The target was the UPF0325 protein HCH_00487 from Hahella chejuensis. Its site combined lysine-rich strands with a loop carrying both hydrophobic and charged side chains, and the binder was an antibody Fv.

Target: MTDHLKHIGVADPQRIEKYTLRTEAENDILKIYYKKEKGDLFHRSLKVKFPRLQKQLLVDSGGAKRYENTSEIAPNLLHVLDELDKITSKETEQVDVKEKILKDLRHLERVVNNKIKEIERDLDKLSSR

Starting design: VH: EVQLVQSGAEVKKPGASVKVSCKASGYTFTDYSMHWVRQAPGQGLEWIGGIDPKDGLTVYRRKFQGRVTMTADTSTSTVYMELSSLRSEDTAVYYCARYDYYRDSLVWGQGTLVTVSS VL: DVQVTQSPSSLSASVGDRVTITCRSSQSLDGGNGKGYLSWYLHKPGKAPQLLIYEVDKLESGVPDRFSGSGSGTDFTLTISSLQPEDFATYYCMQSFQLPITFGQGTKVEIK

Predicted complex (target, then binder):
Amino acid sequence: MTDHLKHIGVADPQRIEKYTLRTEAENDILKIYYKKEKGDLFHRSLKVKFPRLQKQLLVDSGGAKRYENTSEIAPNLLHVLDELDKITSKETEQVDVKEKILKDLRHLERVVNNKIKEIERDLDKLSSR
Amino acid sequence: EVQLVQSGAEVKKPGASVKVSCKASGYTFTDYSMHWVRQAPGQGLEWIGGIDPKDGLTVYRRKFQGRVTMTADTSTSTVYMELSSLRSEDTAVYYCARYDYYRDSLVWGQGTLVTVSS
Amino acid sequence: DVQVTQSPSSLSASVGDRVTITCRSSQSLDGGNGKGYLSWYLHKPGKAPQLLIYEVDKLESGVPDRFSGSGSGTDFTLTISSLQPEDFATYYCMQSFQLPITFGQGTKVEIK
């Protein structure tokens, strides 16, 4: 059930508390954080880099053929994430998408509020005339 | 933003004790260990010890074992370091520093000058 | 205990100079987990030490890109590509591979 985690250097998967996943250029950076033990002032983590797979995909089949480079998540990382999600009771893709959506909504809310305040200030200028 | 604000400068006589405070803000206090580092005049940086505020467990550098006590008050997000049996060589600037385990590095307070003189 | 030795202890340089400071540890700081446990700090009198570089070569946010770190195992280097007036300070490397945390003895960079 944790074979892929053991392959990347996780000796005791039951000690995993959480993980983060971040894409940097052509790599996915996985960080695995372990449960803090008494006297553990460092709270160590494991960092693993997964190079993305480079592929060319046909993107224009209706006329002259054109290819576009794509980068895909390494299959081993997908297996590792599946094992991590079972241990942490998280779905990494769903959590990342949900967090992004909430952040975008907060940004939009701020933009709308700022525009409303601008309009209110402009209306106040007209009234004070 | 992480901020560590330390108590003010102290002047002590040999044989006395000093207690320096470090008030933390801008993060979850119990999630990160707190460390104390000192710098005597003309010297480098010297780690004294650290504390896990979640459970109060401490690790001290051997040369300070028996003279230093670190405590944490989670209700005020404050760490204390008490150094007893002060000597003139304990004159130094004392820093608290939060260990950031995402970067494996320290975030420092402003420092507290402790002067030990007759 | 892991000992960390910095070189040089001091240097004099002019604005625009390239400055190189080395740090050597008594044992490898490679955690075997994809991380190196060495960081670099800038320290000016009366101020808190300031993080420049973490994990050997990662530039801290807000730190100018004239600062860079390199190295692995036991040998590490901080480089300032073009020294600026605000860079005259004392620099420290720090190992966090194991307790006790230890620092290099410092390198004072002075104006020529």
């Amino acid at each position: 059930m944790t074979d892929h985690l053991k392959h990347i250097g996780v000796a005791d998967p039951q000690r995993i508390e959480k993980y983060t996943l971040r894409t940097e250029a052509e790599n996915d950076i996985l960080k695995i954080y372990y449960k803090k033990e008494k006297g553990d002032l460092f709270h160590r983590s494991l960092k693993v880099k997964f190079p993305r797979l480079q592929k060319q995909l046909l993107v224009d089949s209706g006329g002259a053929k054109r290819y576009e480079n794509t980068s895909e998540i390494a299959p081993n990382l997908l297996h590792v994430l599946d094992e991590l999600d079972k241990i942490t009771s998280k779905e990494t893709e769903q959590v990342d998408v949900k967090e992004k959506i909430l952040k975008d909504l907060r940004h939009l809310e701020r933009v709308v509020n700022n525009k409303i305040k601008e309009i209110e200030r402009d209306l106040d200028k007209l009234s004070s005339r | 933003e992480v901020q560590l604000v330390q108590s003010g400068a102290e002047v002590k006589k040999p044989g006395a004790s000093v207690k320096v405070s470090c008030k933390a803000s801008g993060y979850t206090f119990t999630d990160y260990s707190m460390h104390w580092v000192r710098q005597a005049p003309g010297q480098g940086l010297e780690w004294i010890g650290g504390i896990d505020p979640k459970d109060g467990l401490t690790v001290y550098r051997r040369k300070f074992q028996g003279r230093v006590t670190m405590t944490a008050d989670t209700s005020t997000s404050t760490v204390y370091m008490e150094l007893s049996s002060l000597r003139s060589e304990d004159t130094a600037v004392y820093y608290c520093a939060r260990y950031d385990y995402y970067r494996d590095s320290l975030v420092w307070g402003q420092g507290t000058l402790v002067t030990v003189s007759s | 205990d892991v000992q960390v030795t910095q070189s040089p202890s001091s240097l004099s340089a002019s604005v625009g100079d390239r400055v190189t400071i080395t740090c050597r540890s008594s044992q490898s700081l490679d955690g075997g987990n994809g991380k190196g446990y060495l960081s670099w700090y800038l320290h000016k009198p009366g101020k808190a030490p300031q993080l420049l570089i973490y994990e050997v070569d990662k530039l801290e946010s807000g730190v100018p890109d004239r600062f860079s770190g390199s190295g692995s195992g036991t040998d590490f280097t901080l480089t300032i590509s073009s020294l600026q007036p605000e860079d005259f300070a004392t620099y420290y490397c720090m190992q966090s591979f194991q307790l006790p945390i230890t620092f290099g003895q410092g390198t004072k960079v002075e104006i020529k």

Binder residues are marked HC (heavy chain) or LC (light chain), and unmarked residues are the target's. Numbering is sequential along each chain. Every structure and binding effect described here was computed, not measured.

## Mutant 1: LC Y37E and LC F97W

Judged against the start, LC Y37E with LC F97W probably diminished predicted binding. In CDR-L1, LC Y37 had rested against R44, which also hydrogen-bonded to the backbone of LC F97 in CDR-L3. The mutant could not be placed reliably, and neither change could be blamed alone.

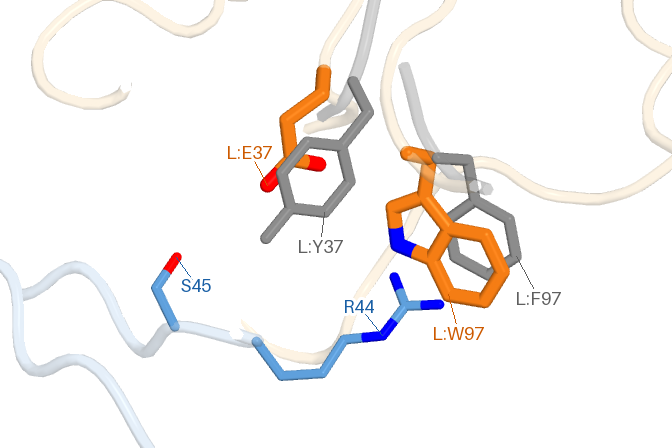
LC Y37E and LC F97W near target R44 and S45, with the old binder laid onto the new pose (old side chains gray, new orange, target blue). In every panel, a dashed line is a polar contact in that particular model; some don't hold up in repeat predictions, and the text doesn't count them.

## Mutant 2: LC E55D

With LC E55D in CDR-L2, predicted binding probably went down. The glutamate had formed salt bridges with K31 and K47. Aspartate keeps the charge but may have lacked the reach, although no dependable pose confirmed this.

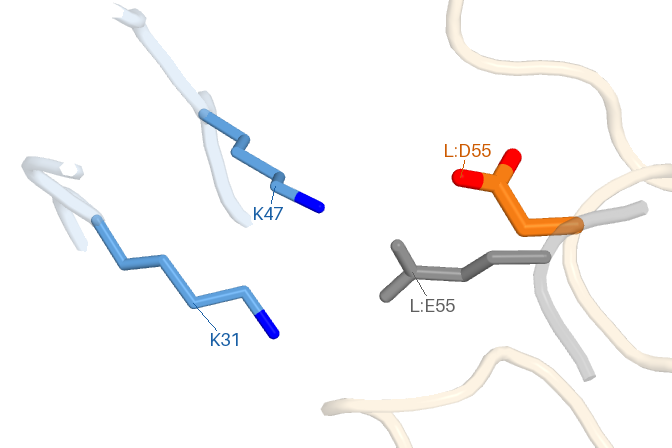
LC E55D with target K31 and K47.

## Mutant 3: LC S96A

LC S96A in CDR-L3 was a predicted improvement and became the best design so far. The backbone hydrogen bond to R44 survived, while the serine's contact with F42 disappeared. The contacts did not explain the gain, though shedding a hydroxyl near a hydrophobic ring may have helped.

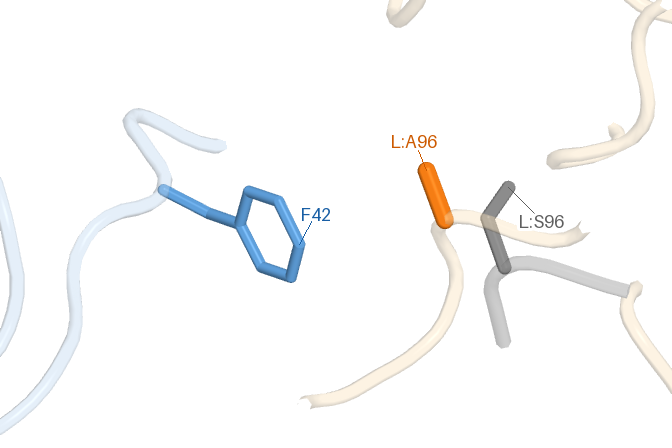
LC S96A beside target F42.

## Mutant 4: HC L57Y and HC Y102E

The mutant combining HC L57Y and HC Y102E showed slightly reduced predicted binding. In CDR-H2, leucine had lain against G39, D40 and L41, whereas tyrosine met K38 and G39. In CDR-H3, glutamate made a backbone hydrogen bond to K31 but lost the old ring's contacts with T20 and Y33 and its hydrogen bond to K18. Either change could have contributed.

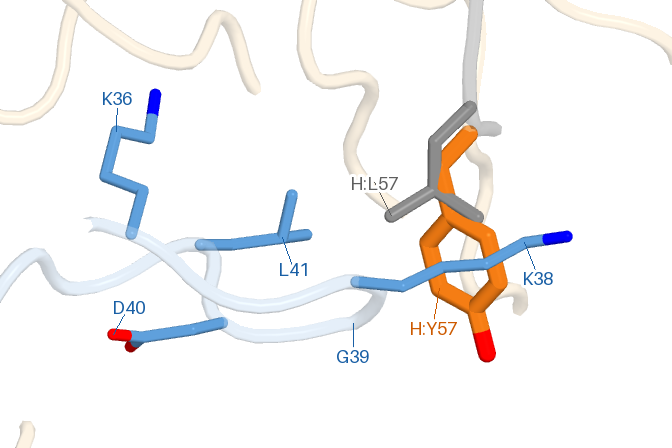
HC L57Y with target K38, G39, D40 and L41.

## Mutant 5: HC L57Y

Against the best design so far, HC L57Y alone greatly diminished predicted binding. No trustworthy pose showed what replaced the leucine's contacts with G39, D40 and L41, or why this change fared worse alone than when paired.

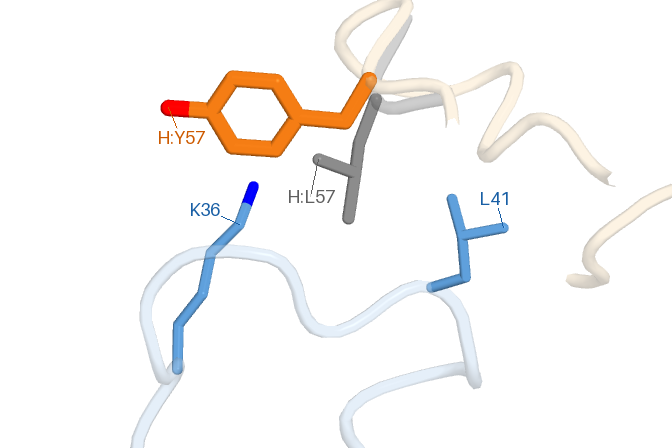
HC L57Y near target K36 and L41, with the old binder overlaid on the new pose.

## Mutant 6: LC A96Y and LC Q98H

With LC A96Y and LC Q98H in CDR-L3, predicted binding fell sharply. The alanine's backbone had bonded to R44, and the glutamine had only grazed F42 and R44. Tyrosine may have crowded this spot, but the pose was uncertain and the changes were not separated.

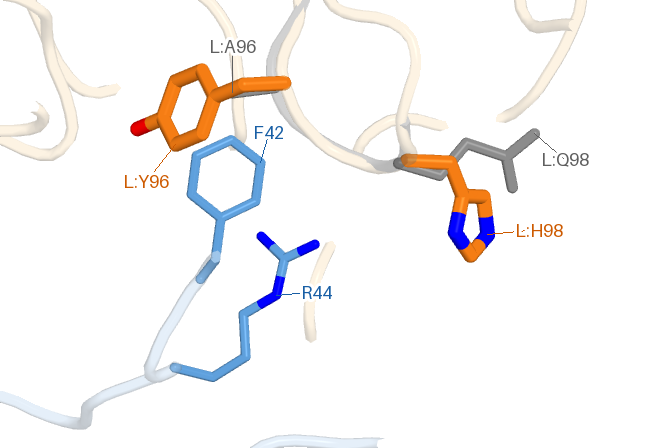
LC A96Y and LC Q98H near target F42 and R44, with the old binder overlaid on the new pose.

## Mutant 7: HC Y102M

HC Y102M was a large predicted regression. The tyrosine had hydrogen-bonded to K18 and lain against T20 and Y33 on the strands. Methionine has neither hydroxyl nor ring, a plausible cause, though the mutant gave no reliable pose.

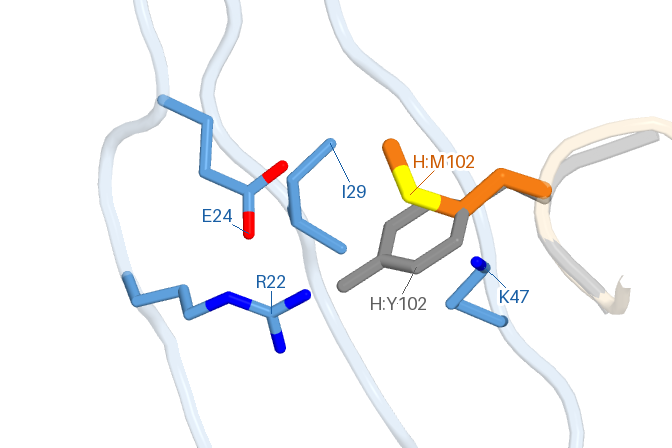
HC Y102M near target R22, E24, I29 and K47, with the old binder overlaid on the new pose.

## Mutant 8: LC L99Y

The LC L99Y mutant showed greatly reduced predicted binding. This CDR-L3 leucine had nestled against L41 and F42, the loop's hydrophobic pair. The new pose was uncertain, but a rigid, larger ring may not have fitted there.

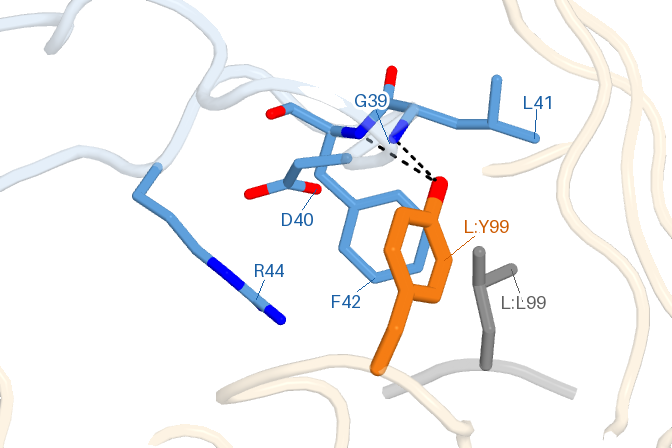
LC L99Y with target D40, L41, F42 and R44.

## Mutant 9: HC H35W

Compared with the best design so far, HC H35W in CDR-H1 greatly weakened predicted binding. Histidine had sat against L41. Tryptophan perhaps took up space that L41 needed, although the complex could not be modelled with confidence.

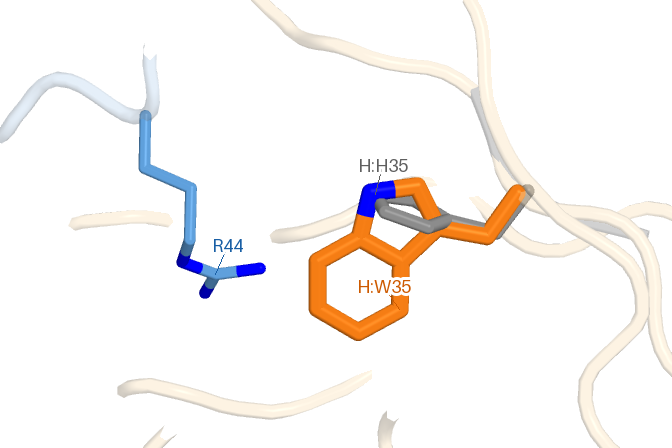
HC H35W near target R44, with the old binder overlaid on the new pose.

## Mutant 10: LC Y37F

With LC Y37F, predicted binding went down. Tyrosine had leaned on R44, and phenylalanine could not be placed reliably. Since only the hydroxyl was removed, a polar group seemed useful beside this arginine.

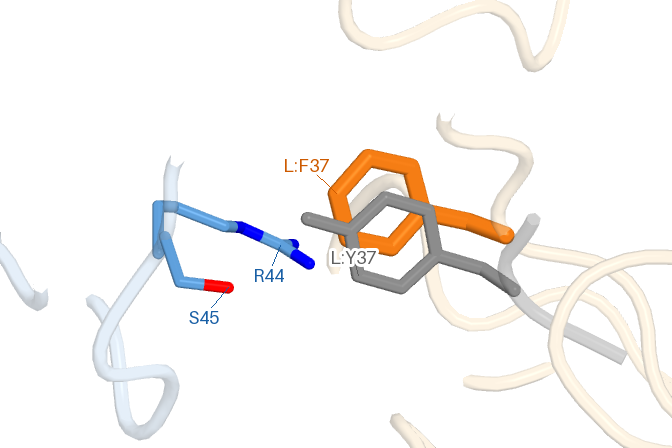
LC Y37F with target R44 and S45.

## Mutant 11: LC K35N

LC K35N in CDR-L1 was a predicted improvement and was carried forward. Asparagine kept the lysine's hydrogen bond to S45 and contact with K47, and added a bond to the S45 backbone. Elsewhere, HC Y101 gained a hydrogen bond to K18, and HC Y102 a backbone bond to K31. Removing a positive charge beside K47 probably helped too.

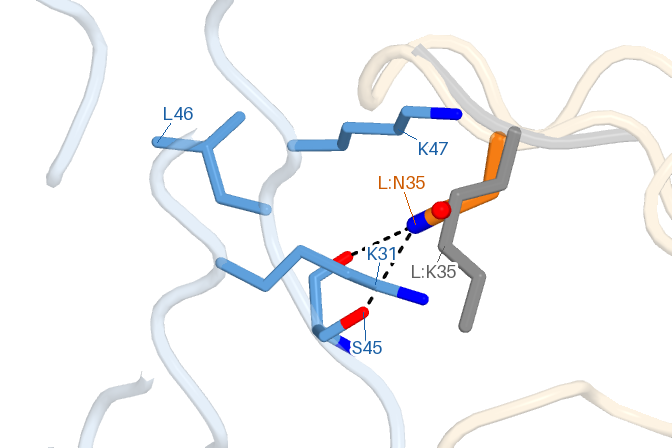
LC K35N with target K31, S45, L46 and K47.

## Mutant 12: LC L99M

The LC L99M mutant showed essentially unchanged predicted binding and was not kept. Methionine preserved the contacts with L41 and F42 and reached D40, while HC S33 lost its hydrogen bond to the L41 backbone. A flexible hydrophobic chain apparently fitted where tyrosine had not.

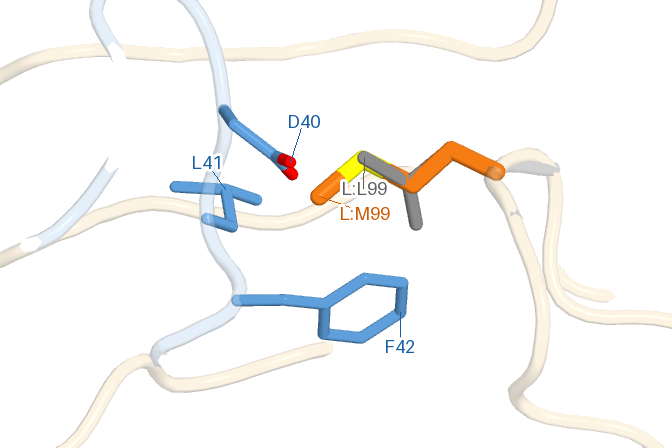
LC L99M with target D40, L41 and F42.

## Mutant 13: LC N35D

Judged against the best design so far, LC N35D diminished predicted binding. Aspartate formed salt bridges with K31 and K47 but gave up the hydrogen bonds to S45, and LC N33 lost its backbone pairing with K47. Those bonds may have been worth more than the added charge attraction.

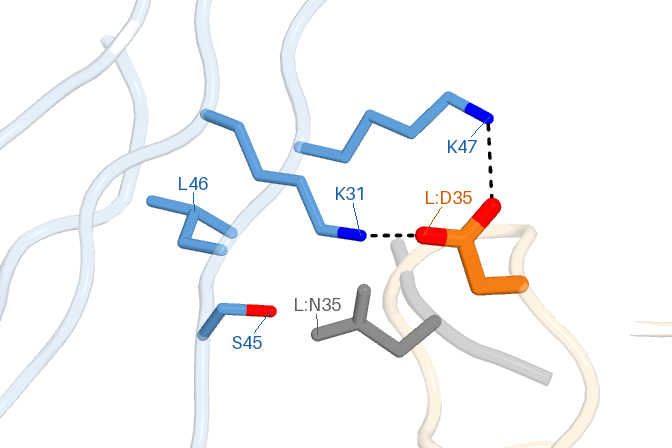
LC N35D with target K31, S45, L46 and K47.

## Mutant 14: HC Y102E

With HC Y102E alone, predicted binding dropped. Glutamate made a salt bridge with K18 and still touched Y33, but no longer T20. HC Y101 also lost its bond to K18, and LC Y37 its contact with R44. As with methionine, the result suggested that the strands favored tyrosine's broad ring.

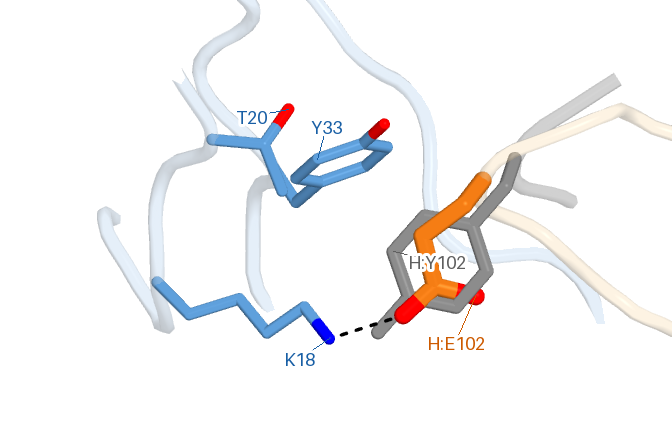
HC Y102E with target K18, T20 and Y33.

## Mutant 15: HC L57Y and LC K58S

HC L57Y with LC K58S was a predicted improvement, and both changes were kept. In CDR-L2, lysine had bridged to E24 but sat near the like charge of K47, whereas serine hydrogen-bonded to R22 and E24. The tyrosine retained only G39 of the leucine's partners. Elsewhere, HC Y99 gained a hydrogen bond to R44, and HC D104 a salt bridge with K31. Because HC L57Y alone had fared badly in an earlier background, relief of repulsion by LC K58S was a plausible explanation, but that change was never isolated.

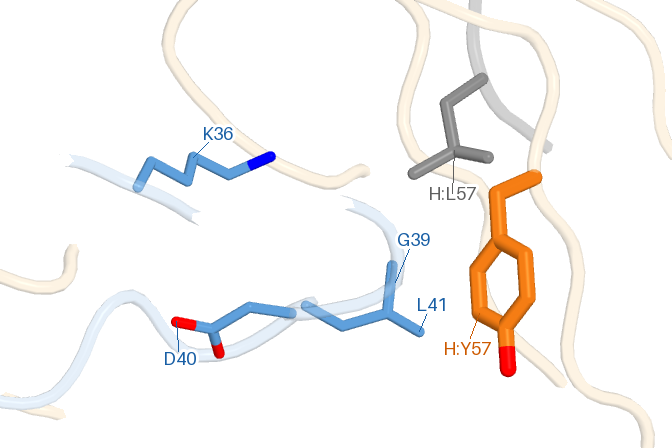
HC L57Y with target K36, G39, D40 and L41.

## Mutant 16: HC D104N

The HC D104N mutant showed slightly improved predicted binding and became the best design so far. This CDR-H3 aspartate had formed salt bridges with K31 and R44, which asparagine only brushed. LC N35 gained a hydrogen bond to K31, while LC E55 lost a salt bridge with R22. These contacts did not readily explain the gain.

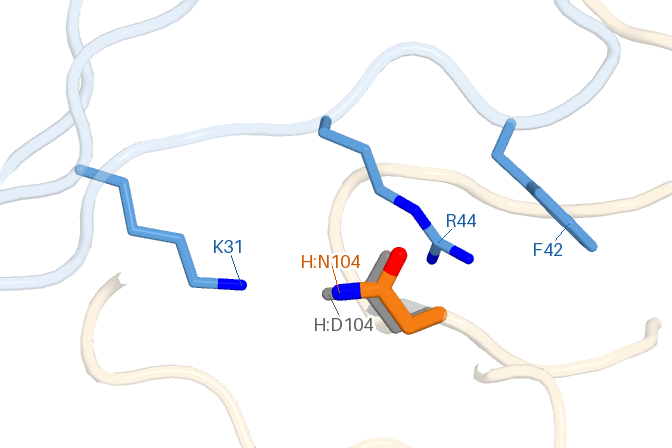
HC D104N with target K31, F42 and R44.

## Mutant 17: LC Y37D

LC Y37D was a slight predicted regression and was dropped. Aspartate replaced the ring's contact with R44 by a salt bridge. However, HC Y99 lost its hydrogen bond to R44, and LC N33 its contacts with the S45 backbone and L46, which may have outweighed the new pairing.

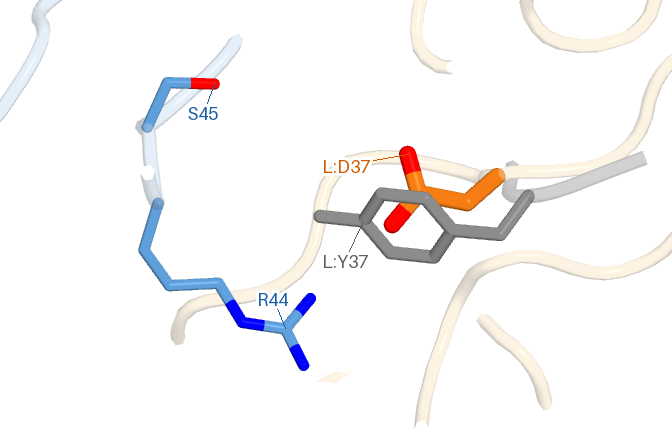
LC Y37D with target R44 and S45.

## The final design

The best design overall carried HC L57Y, HC D104N, LC K35N, LC K58S and LC S96A. It was predicted to bind far better than the start, with a confidently modelled interface.

Final design: VH: EVQLVQSGAEVKKPGASVKVSCKASGYTFTDYSMHWVRQAPGQGLEWIGGIDPKDGYTVYRRKFQGRVTMTADTSTSTVYMELSSLRSEDTAVYYCARYDYYRNSLVWGQGTLVTVSS VL: DVQVTQSPSSLSASVGDRVTITCRSSQSLDGGNGNGYLSWYLHKPGKAPQLLIYEVDSLESGVPDRFSGSGSGTDFTLTISSLQPEDFATYYCMQAFQLPITFGQGTKVEIK

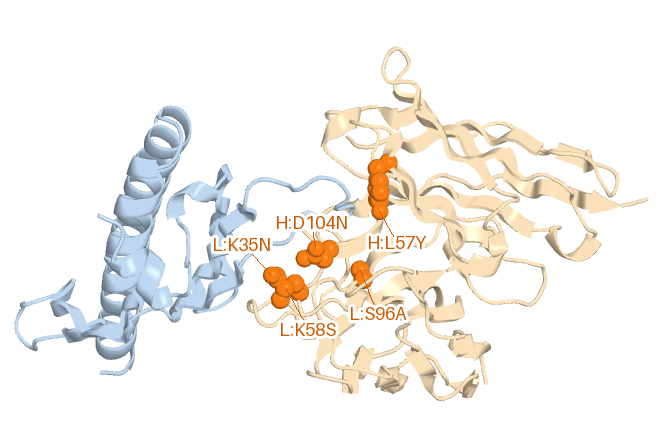
The final complex, with the target pale blue, the binder pale orange and the changed side chains as orange spheres.

## What the predictions favored

Around L41 and F42, the predictions favored a close fit from HC S33, HC H35, HC V59, HC Y99, LC I101 and leucine or methionine at LC 99. On the strands, HC Y101 and HC Y102 engaged K18 and Y33, with tyrosine preferred over both alternatives at HC 102. R44 was best served by tyrosine at LC 37, alongside backbone bonds from LC F97 and a small alanine at LC 96.

Near K31, S45 and K47, the models favored the backbone pairing of LC N33, neutral asparagine at LC 35 and probably the longer acid at LC 55. Asparagine was slightly preferred at HC 104, while LC S58 and HC Y57 were supported only as a pair.

The predictions argued against larger rings at HC 35 and LC 99, and against lysine close to K47. Although the site was basic, they also disfavored new acids at LC 35, HC 102 and, mildly, LC 37, where salt bridges came at the expense of existing hydrogen bonds and packing.